# Side-chain changes in a minibinder against a bacterial pyrophosphokinase

The target is bacterial 2-amino-4-hydroxy-6-hydroxymethyldihydropteridine pyrophosphokinase.

Target sequence: MTNTRCTASGRWVTAYLGLGSNMGDAAGNCRKGLSLLDATDGVSVTAVSPFYNSAPVDYTDQDWFVNGAAEIETSLSPLALLDCVKLIEWAVGRRPGIRFGPRILDMDILLYDHRVIVASGLAVPHPRMAKRMFVLKPLCDINPDIVHPVLGVTMGSLLRSCNDPEQRIKPVD

Starting binder sequence: MNLSPEELKEKGKIAKEIKELAERSTFMKESYGKEFMDAVQGLYEAGEKADAEAYEKYFRIFKRMYERDPLLRALFPDDLE

Computed backbone of the complex, before any changes:
Amino acid sequence: MTNTRCTASGRWVTAYLGLGSNMGDAAGNCRKGLSLLDATDGVSVTAVSPFYNSAPVDYTDQDWFVNGAAEIETSLSPLALLDCVKLIEWAVGRRPGIRFGPRILDMDILLYDHRVIVASGLAVPHPRMAKRMFVLKPLCDINPDIVHPVLGVTMGSLLRSCNDPEQRIKPVD
Amino acid sequence: MNLSPEELKEKGKIAKEIKELAERSTFMKESYGKEFMDAVQGLYEAGEKADAEAYEKYFRIFKRMYERDPLLRALFPDDLE
Repeated sequence: MTNTRCTASGRWVTAYLGLGSNMGDAAGNCRKGLSLLDATDGVSVTAVSPFYNSAPVDYTDQDWFVNGAAEIETSLSPLALLDCVKLIEWAVGRRPGIRFGPRILDMDILLYDHRVIVASGLAVPHPRMAKRMFVLKPLCDINPDIVHPVLGVTMGSLLRSCNDPEQRIKPVD
Repeated sequence: MNLSPEELKEKGKIAKEIKELAERSTFMKESYGKEFMDAVQGLYEAGEKADAEAYEKYFRIFKRMYERDPLLRALFPDDLE
């Protein structure tokens, strides 16, 4: 029962989020973020992919990441959803007495309905998703028929075209 | 409960930070609305004035919302108590 007022805008849409963490209990961080998200008025997590260990691409000294994806239904506007995920990132990384602890969870909005959005701080579809194995594989586990609204092709097609041998991933057991 | 004037001023500073975060967040404005903003403003003002009675009044309102919202609890673990 919610007594937080923010009434649903009357329209719920499907959105997809990418999740990543490479610090501490990385899979646990992702699960905590999803738990906070699912408990948020105006958001319902409807599917969660398996998580994957992925090799660091841009930084040679980093540990492997844990990555996954989630399907949500939401009545939040794109900017409200962005703010919500940023608050969840803060909450998961929060330490007592420090508002800005280390960022140990990344949550990215990958897709929001079929919309193309370019605004300050928000680009949807996520500009790098189409070539990232650690995004495409989890999304395909949820639904390979998701269509990229700019490219006009499915996530399954993008995944099959993703041939970068440097992007190594394997399921988290 | 038995907060000293110095403790009340510290709580007021924390309430100010929460107020400022909420003011710049589209999500918090849409989800928590005026009741939350008024409670946090009241906590800030009461703490700044070291007004324990006013502080306890607004803390009770804030706590009601806070206890029911896992994200608020995760963001502000007992910072104002």

All structures and binding effects described here are predicted by computation rather than measured in a laboratory.

## 1. Leu75 to Ala

Binder Leu75, in helix 5, rests against target Leu87, Trp90 and Ala91 and forms a backbone hydrogen bond to Arg94. Shortening it to Ala is predicted to improve binding, and this variant becomes the current lead.

Ala75 keeps these contacts, except that a backbone hydrogen bond replaces the packing against target Trp90. Elsewhere, binder Ser25 reaches target Asp83, while binder Leu21 loses its packing and Phe27 its backbone hydrogen bond. The smaller side chain may let helix 5 sit closer.

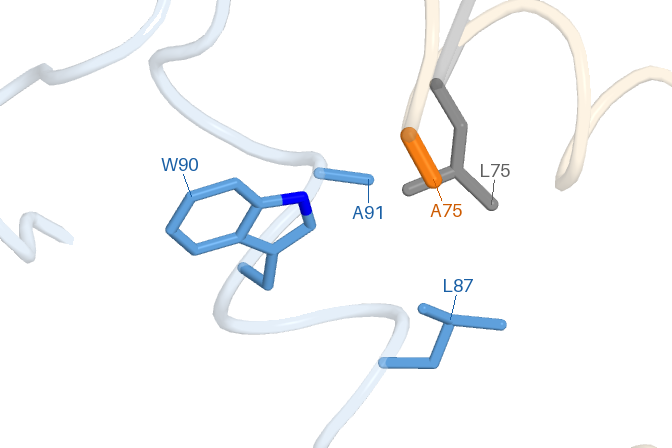
Leu75 to Ala, with the old side chain gray, the new one orange, and target Leu87, Trp90 and Ala91 blue. These views use one predicted model apiece and draw its polar contacts as dashes; some don't hold up in repeat predictions, and the text doesn't count them.

## 2. Glu30 to Phe, Arg68 to Gly and Asp78 to Thr

Binder Glu30 in helix 2 grazes target Ala80, and Arg68 in helix 4 has no stable partner. Binder loop residue Asp78 contacts target Pro96 and hydrogen-bonds to the Gly97 backbone. Together, the changes are predicted to impair binding severely and are dropped.

Phe30 meets target Cys6, Gly68 makes no lasting contact, and Thr78 only brushes target Pro96. The lost hydrogen bond or a helix loosened by glycine could be responsible.

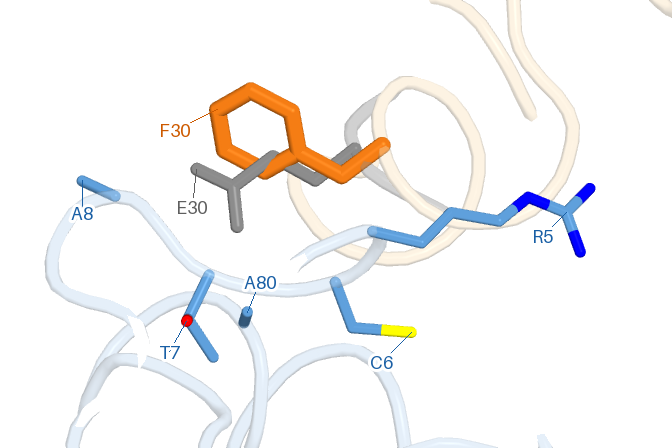
Glu30 to Phe, with target Arg5, Cys6, Thr7, Ala8 and Ala80.

## 3. Glu17 to Gln and Ser25 to Asn

Binder Glu17 in helix 1 forms a salt bridge with target Arg99, while loop residue Ser25 of the binder touches target Asp83. The pair is predicted to improve binding and joins the current lead.

Gln17 hardly reaches target Arg99. However, Asn25 adds a hydrogen bond to the backbone of target Asp83, and binder Thr26 gains a hydrogen bond to the same residue. These bonds may outweigh the lost salt bridge, although neither change is tested alone.

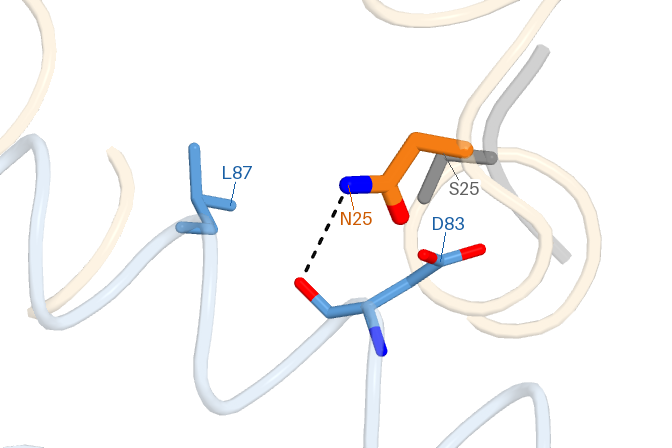
Ser25 to Asn, with target Asp83 and Leu87.

## 4. Phe27 to Val, Leu71 to Ile and Asp79 to Tyr

Binder Phe27 in helix 2 nestles among target Thr40, Leu76, Ala80, Asp83, Cys84 and Leu87. Binder Leu71 in helix 5 contacts target Leu87 and Ile88, and the binder's loop residue Asp79 forms a salt bridge with target Arg94. This variant is predicted to impair binding greatly, so the current lead stands.

No reliable bound arrangement emerges. Removing the aromatic ring, reshaping the leucine and losing the charge could each contribute.

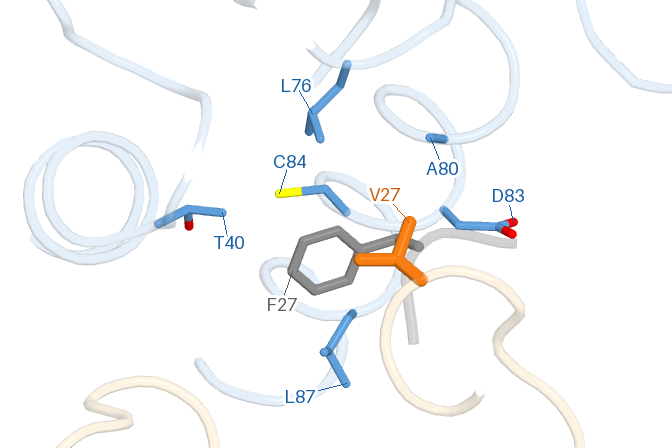
Phe27 to Val, with target Thr40, Leu76, Ala80, Asp83, Cys84 and Leu87.

## 5. Asn25 to Leu, Ala74 to Glu and Ala75 to Ile

Binder Asn25 hydrogen-bonds to the backbone of target Asp83. In helix 5, Ala74 touches target Leu36, and Ala75 contacts target Leu87, with backbone hydrogen bonds to Trp90 and Arg94. Predicted to impair binding strongly, the combination is set aside.

The binder shifts: Leu25 meets target Ala39, Glu74 forms a backbone hydrogen bond to target Lys32, and Ile75 makes only glancing contacts. Binder Met28 and Leu71 both leave target Leu87, suggesting that the original hydrophobic fit cannot accommodate these side chains together.

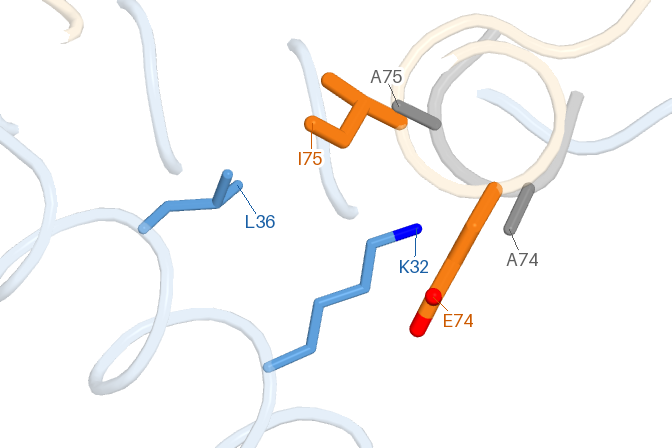
Ala75 to Ile and Ala74 to Glu near target Lys32 and Leu36, with the old binder laid onto the new pose.

## 6. Leu71 to Tyr and Ala75 to Ser

Binder Leu71 and Ala75 both lie against target Leu87, and the former also touches target Ile88. Replacing both is predicted to impair binding sharply, and neither change is kept.

The binder cannot be placed with confidence. Both changes bring hydroxyl groups to a nonpolar surface, where shedding water may be costly, and tyrosine may also be too large.

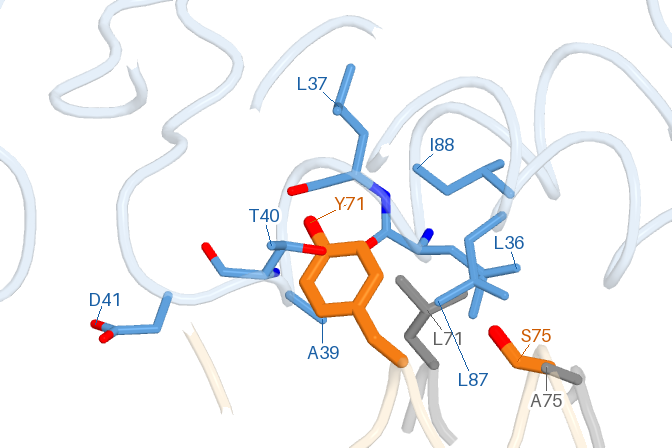
Leu71 to Tyr and Ala75 to Ser, laid onto the earlier pose, with target residues including Leu36, Thr40, Leu87 and Ile88.

## 7. Ile14 to Trp and Phe27 to Met

Binder Ile14 in helix 1 leans on target Arg99, while binder Phe27 fills the site around target Cys84. The changes are predicted to impair binding severely, leaving the current lead in place.

The modelled complex is too uncertain to assign contacts. Flexible methionine may substitute poorly for a flat ring, or tryptophan may crowd its surroundings.

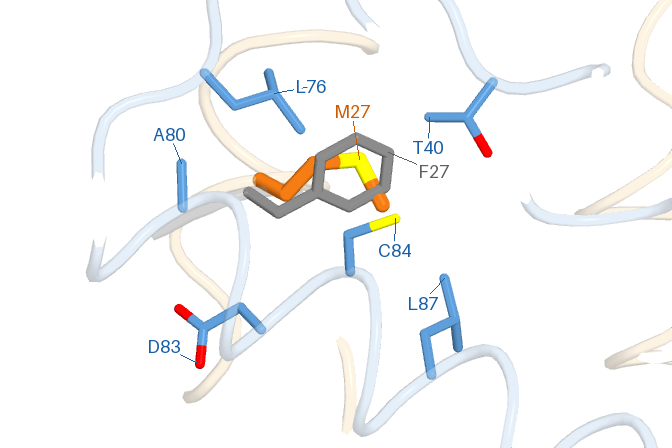
Phe27 to Met, with target Thr40, Leu76, Ala80, Asp83, Cys84 and Leu87.

## 8. Ile14 to Asp, Phe27 to Ile and Leu71 to Ile

Binder Ile14 contacts target Arg99, and binder Phe27 and Leu71 share target Leu87 as a partner. This set is predicted to impair binding greatly and is discarded.

There is no dependable pose to interpret. Aspartate could in principle pair with arginine, but any such benefit may be overwhelmed by a poor fit of the isoleucines, which branch close to the backbone.

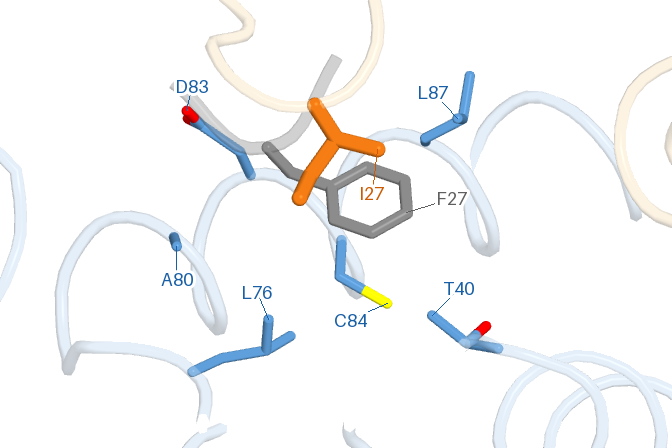
Phe27 to Ile, with target Thr40, Leu76, Ala80, Asp83, Cys84 and Leu87.

## 9. Glu45 to Ile

Binder Glu45, in helix 3, has no persistent contact with the target. Predicted binding is essentially unchanged with Ile, and the current lead keeps Glu.

Ile45 also stays off the interface, which probably explains the tolerance. Binder Thr26 picks up target Leu79, while binder Phe76 loses target Trp90.

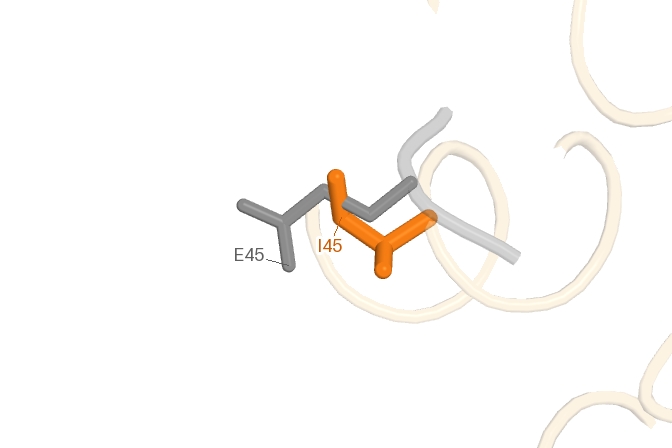
Glu45 to Ile, with no target residue close enough to draw.

## 10. Phe27 to Tyr and Ala75 to Ile

Binder Phe27 sits between target Thr40, Leu76 and the helix bearing Leu87, which binder Ala75 also touches. The two changes are predicted to impair binding strongly and are not adopted.

Tyr27 retains all the ring's partners, and binder Leu21 and Thr26 gain packing. Ile75 adds target Ala91 but loses the backbone hydrogen bond to target Trp90. That loss or burial of the tyrosine hydroxyl may matter more than the added contacts.

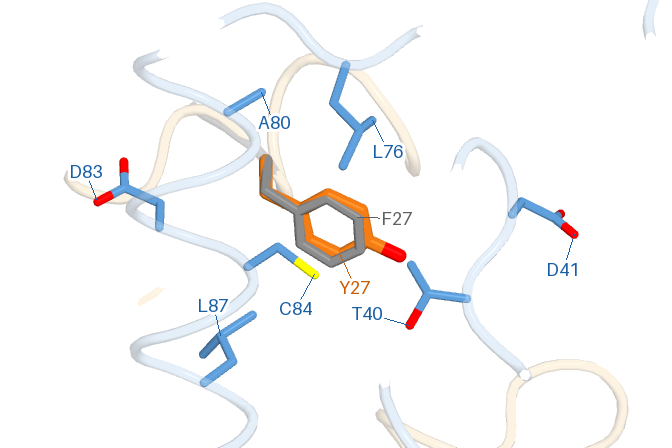
Phe27 to Tyr, with target residues including Thr40, Asp41, Leu76, Cys84 and Leu87.

## 11. Ala75 to Ile

Binder Ala75 touches target Leu87 and makes backbone hydrogen bonds to target Trp90 and Arg94. On its own, Ile is predicted to impair binding severely, so Ala stays.

Ile75 lies against target Leu87 and Trp90, but the hydrogen bond to Trp90 is absent, as it is with the original leucine. Bulk here probably holds the backbone away. This change could account for the result of variant 10, leaving the effect of Tyr27 unresolved.

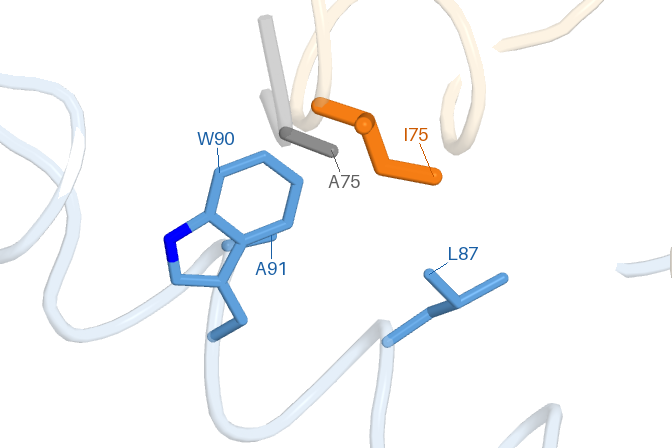
Ala75 to Ile, with target Leu87, Trp90 and Ala91.

## 12. Asp78 to Glu

In the current lead, loop residue Asp78 has no stable target partner. Lengthening it to Glu is predicted to leave binding about the same, and the lead is retained.

Glu78 finds no partner either, and binder Phe76 loses contact with target Trp90. Keeping the same charge at an unengaged position probably alters little.

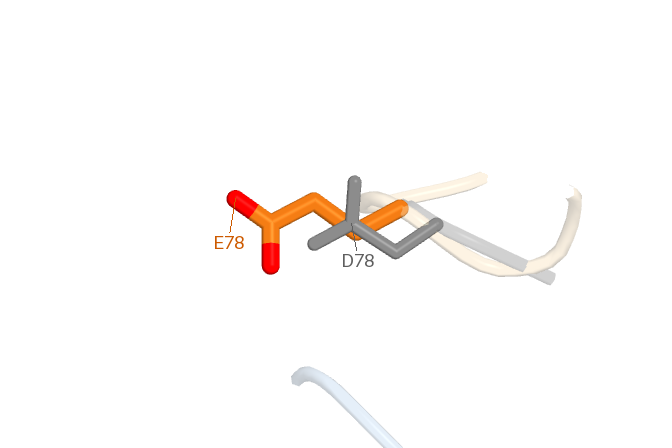
Asp78 to Glu, with no target residue near enough to show.

## 13. Phe27 to Met

The ring of binder Phe27 contacts target Thr40, Leu76, Ala80, Asp83, Cys84 and Leu87. Methionine alone is predicted to impair binding greatly and is rejected.

Met27 retains only target Cys84. Hydrophobic character thus appears insufficient, and the site probably needs the breadth and rigidity of the ring. This reading also fits the Val and Ile variants, although those carry other changes.

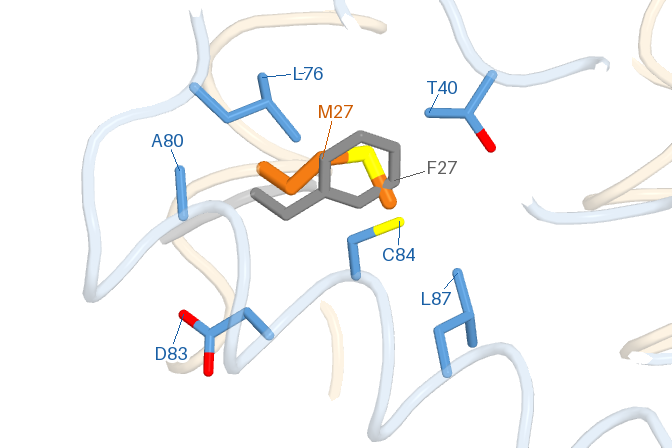
Phe27 to Met, among target Thr40, Leu76, Ala80, Asp83, Cys84 and Leu87.

## 14. Ile14 to Thr, Gln17 to Glu and Thr26 to Trp

Binder Ile14 rests on target Arg99, which binder Gln17 only skims. Thr26, in binder helix 2, touches target Ala80 and hydrogen-bonds to target Asp83 through both backbone and side chain. The variant is predicted to impair binding and is not carried forward.

Thr14 gains a hydrogen bond and Glu17 a salt bridge to target Arg99, but Trp26 keeps only its backbone bond. Losing the threonine's hydroxyl and packing may cost more than the new interactions return.

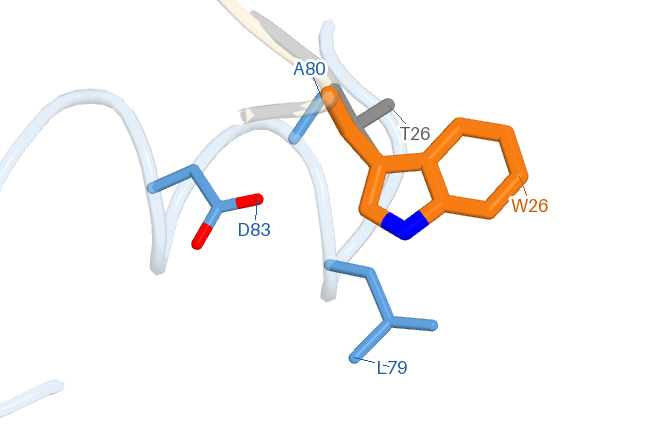
Thr26 to Trp, with target Leu79, Ala80 and Asp83.

## 15. Leu21 to Met, Pro77 to Leu and Asp78 to Glu

Binder Leu21 in helix 1 scarcely reaches target Leu87. In the binder's terminal loop, Pro77 contacts target Arg94 and Asp78 is unengaged. Together these changes are predicted to improve binding, and all three enter the current lead.

Met21 lies against target Trp90, Leu77 extends along target Arg94, Arg95 and Pro96, and binder Asp79 gains a salt bridge to target Arg99. Glu78 still has no partner and is neutral alone in variant 12, so the gain probably comes from Met21, Leu77 or both.

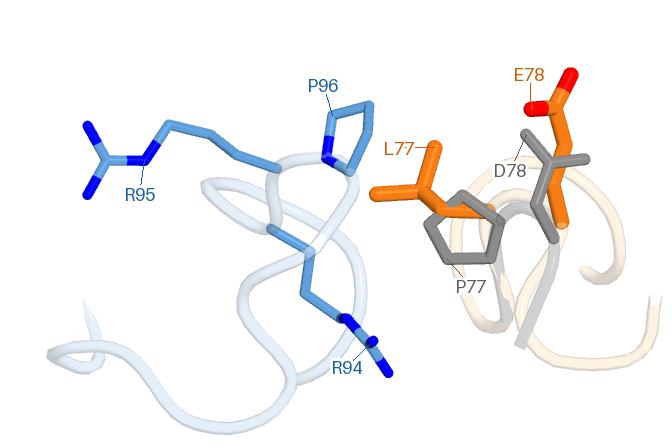
Pro77 to Leu and Asp78 to Glu, with target Arg94, Arg95 and Pro96.

## 16. Tyr44 to Arg, Glu45 to Ile and Ala50 to Gly

Binder Tyr44 and Glu45 in helix 3, and Ala50 in a loop, make no lasting target contacts. Changing all three is predicted to impair binding sharply, and the current lead holds.

The new residues also lack partners. Nevertheless, binder Ile14 and Gln17 lose their interactions with target Arg99, and binder Phe76 replaces Ala75 against target Leu87. An indirect effect through the binder's fold is plausible.

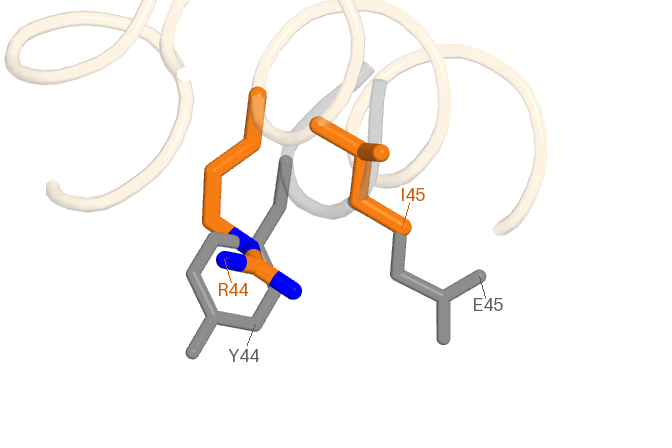
Tyr44 to Arg and Glu45 to Ile, with no target residue close enough to draw.

## 17. Tyr44 to Arg

This variant changes only binder Tyr44, which lies outside the interface. Arginine is predicted to impair binding, though less than the triple change does, and Tyr is retained.

Arg44 does not engage the target. Binder Leu77 loses target Arg94 and Arg95, while binder Glu78 pairs with target Arg94 and binder Phe76 meets target Leu87. The tyrosine may support the fold that positions these residues, but the contacts do not establish a cause.

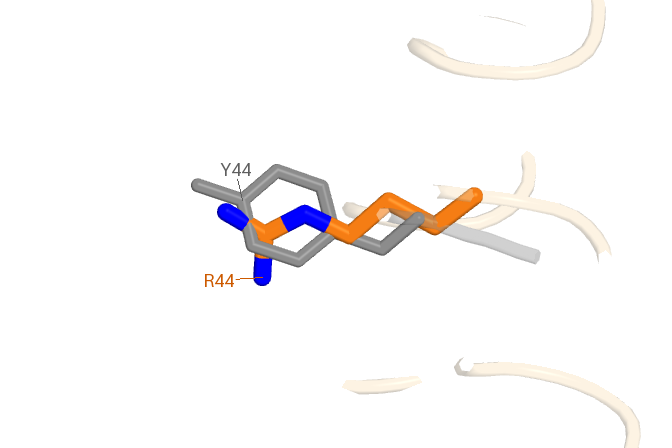
Tyr44 to Arg, with no target residue near enough to show.

## 18. Ile14 to Tyr, Asn25 to His and Ala74 to Trp

Binder Ile14, Asn25 and Ala74 contact target Arg99, Asp83 and Leu36, respectively. The aromatic replacements are predicted to impair binding severely, and none is kept.

No trustworthy bound structure results. Crowding by the larger rings or loss of the asparagine's hydrogen bond could explain this, but the effects cannot be separated.

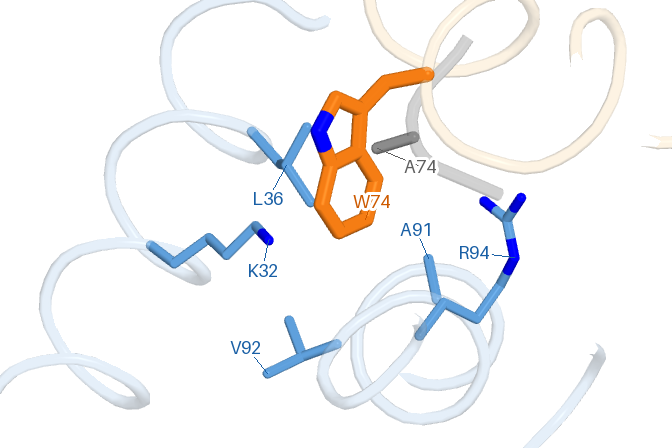
Ala74 to Trp, with target Lys32, Leu36, Ala91, Val92 and Arg94.

## Final design and target preferences

The best design is variant 15, predicted to bind far better than the start. It carries Glu17 to Gln, Leu21 to Met, Ser25 to Asn, Leu75 to Ala, Pro77 to Leu and Asp78 to Glu, and its interface is modelled with confidence.

Final binder sequence: MNLSPEELKEKGKIAKQIKEMAERNTFMKESYGKEFMDAVQGLYEAGEKADAEAYEKYFRIFKRMYERDPLLRAAFLEDLE

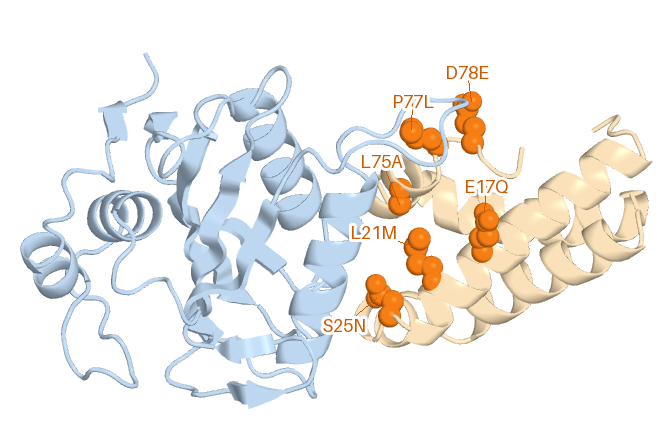
The final complex, with the target pale blue, the binder pale orange, and side chains that differ from the start as orange spheres.

The predictions favor a closely fitted hydrophobic center around target Leu87, supplied by binder Phe27, Met28, Leu71 and Ala75. The clearest evidence supports a phenyl ring at position 27 and a small side chain at 75, whose backbone bonds to target Trp90 and Arg94. Support for binder Leu71 and Ala74 is weaker, because they are changed only in combinations.

Around this center, the favored design places compact hydrogen-bonding residues, Asn25 and Thr26, against target Asp83. Its nonpolar Met21 covers target Trp90, and its Leu77 follows the target loop from Arg94 to Pro96. Acidic binder Asp79 pairs with target Arg94 and Arg99, and binder Ile14 and Gln17 also engage the latter.

The predictions argue against methionine at binder position 27, bulky aliphatic residues at 75 and arginine at 44, even though that position makes no steady target contact. More tentatively, they disfavor Val or Ile at 27, Ile or Tyr at 71, and large side chains at 26 and 74.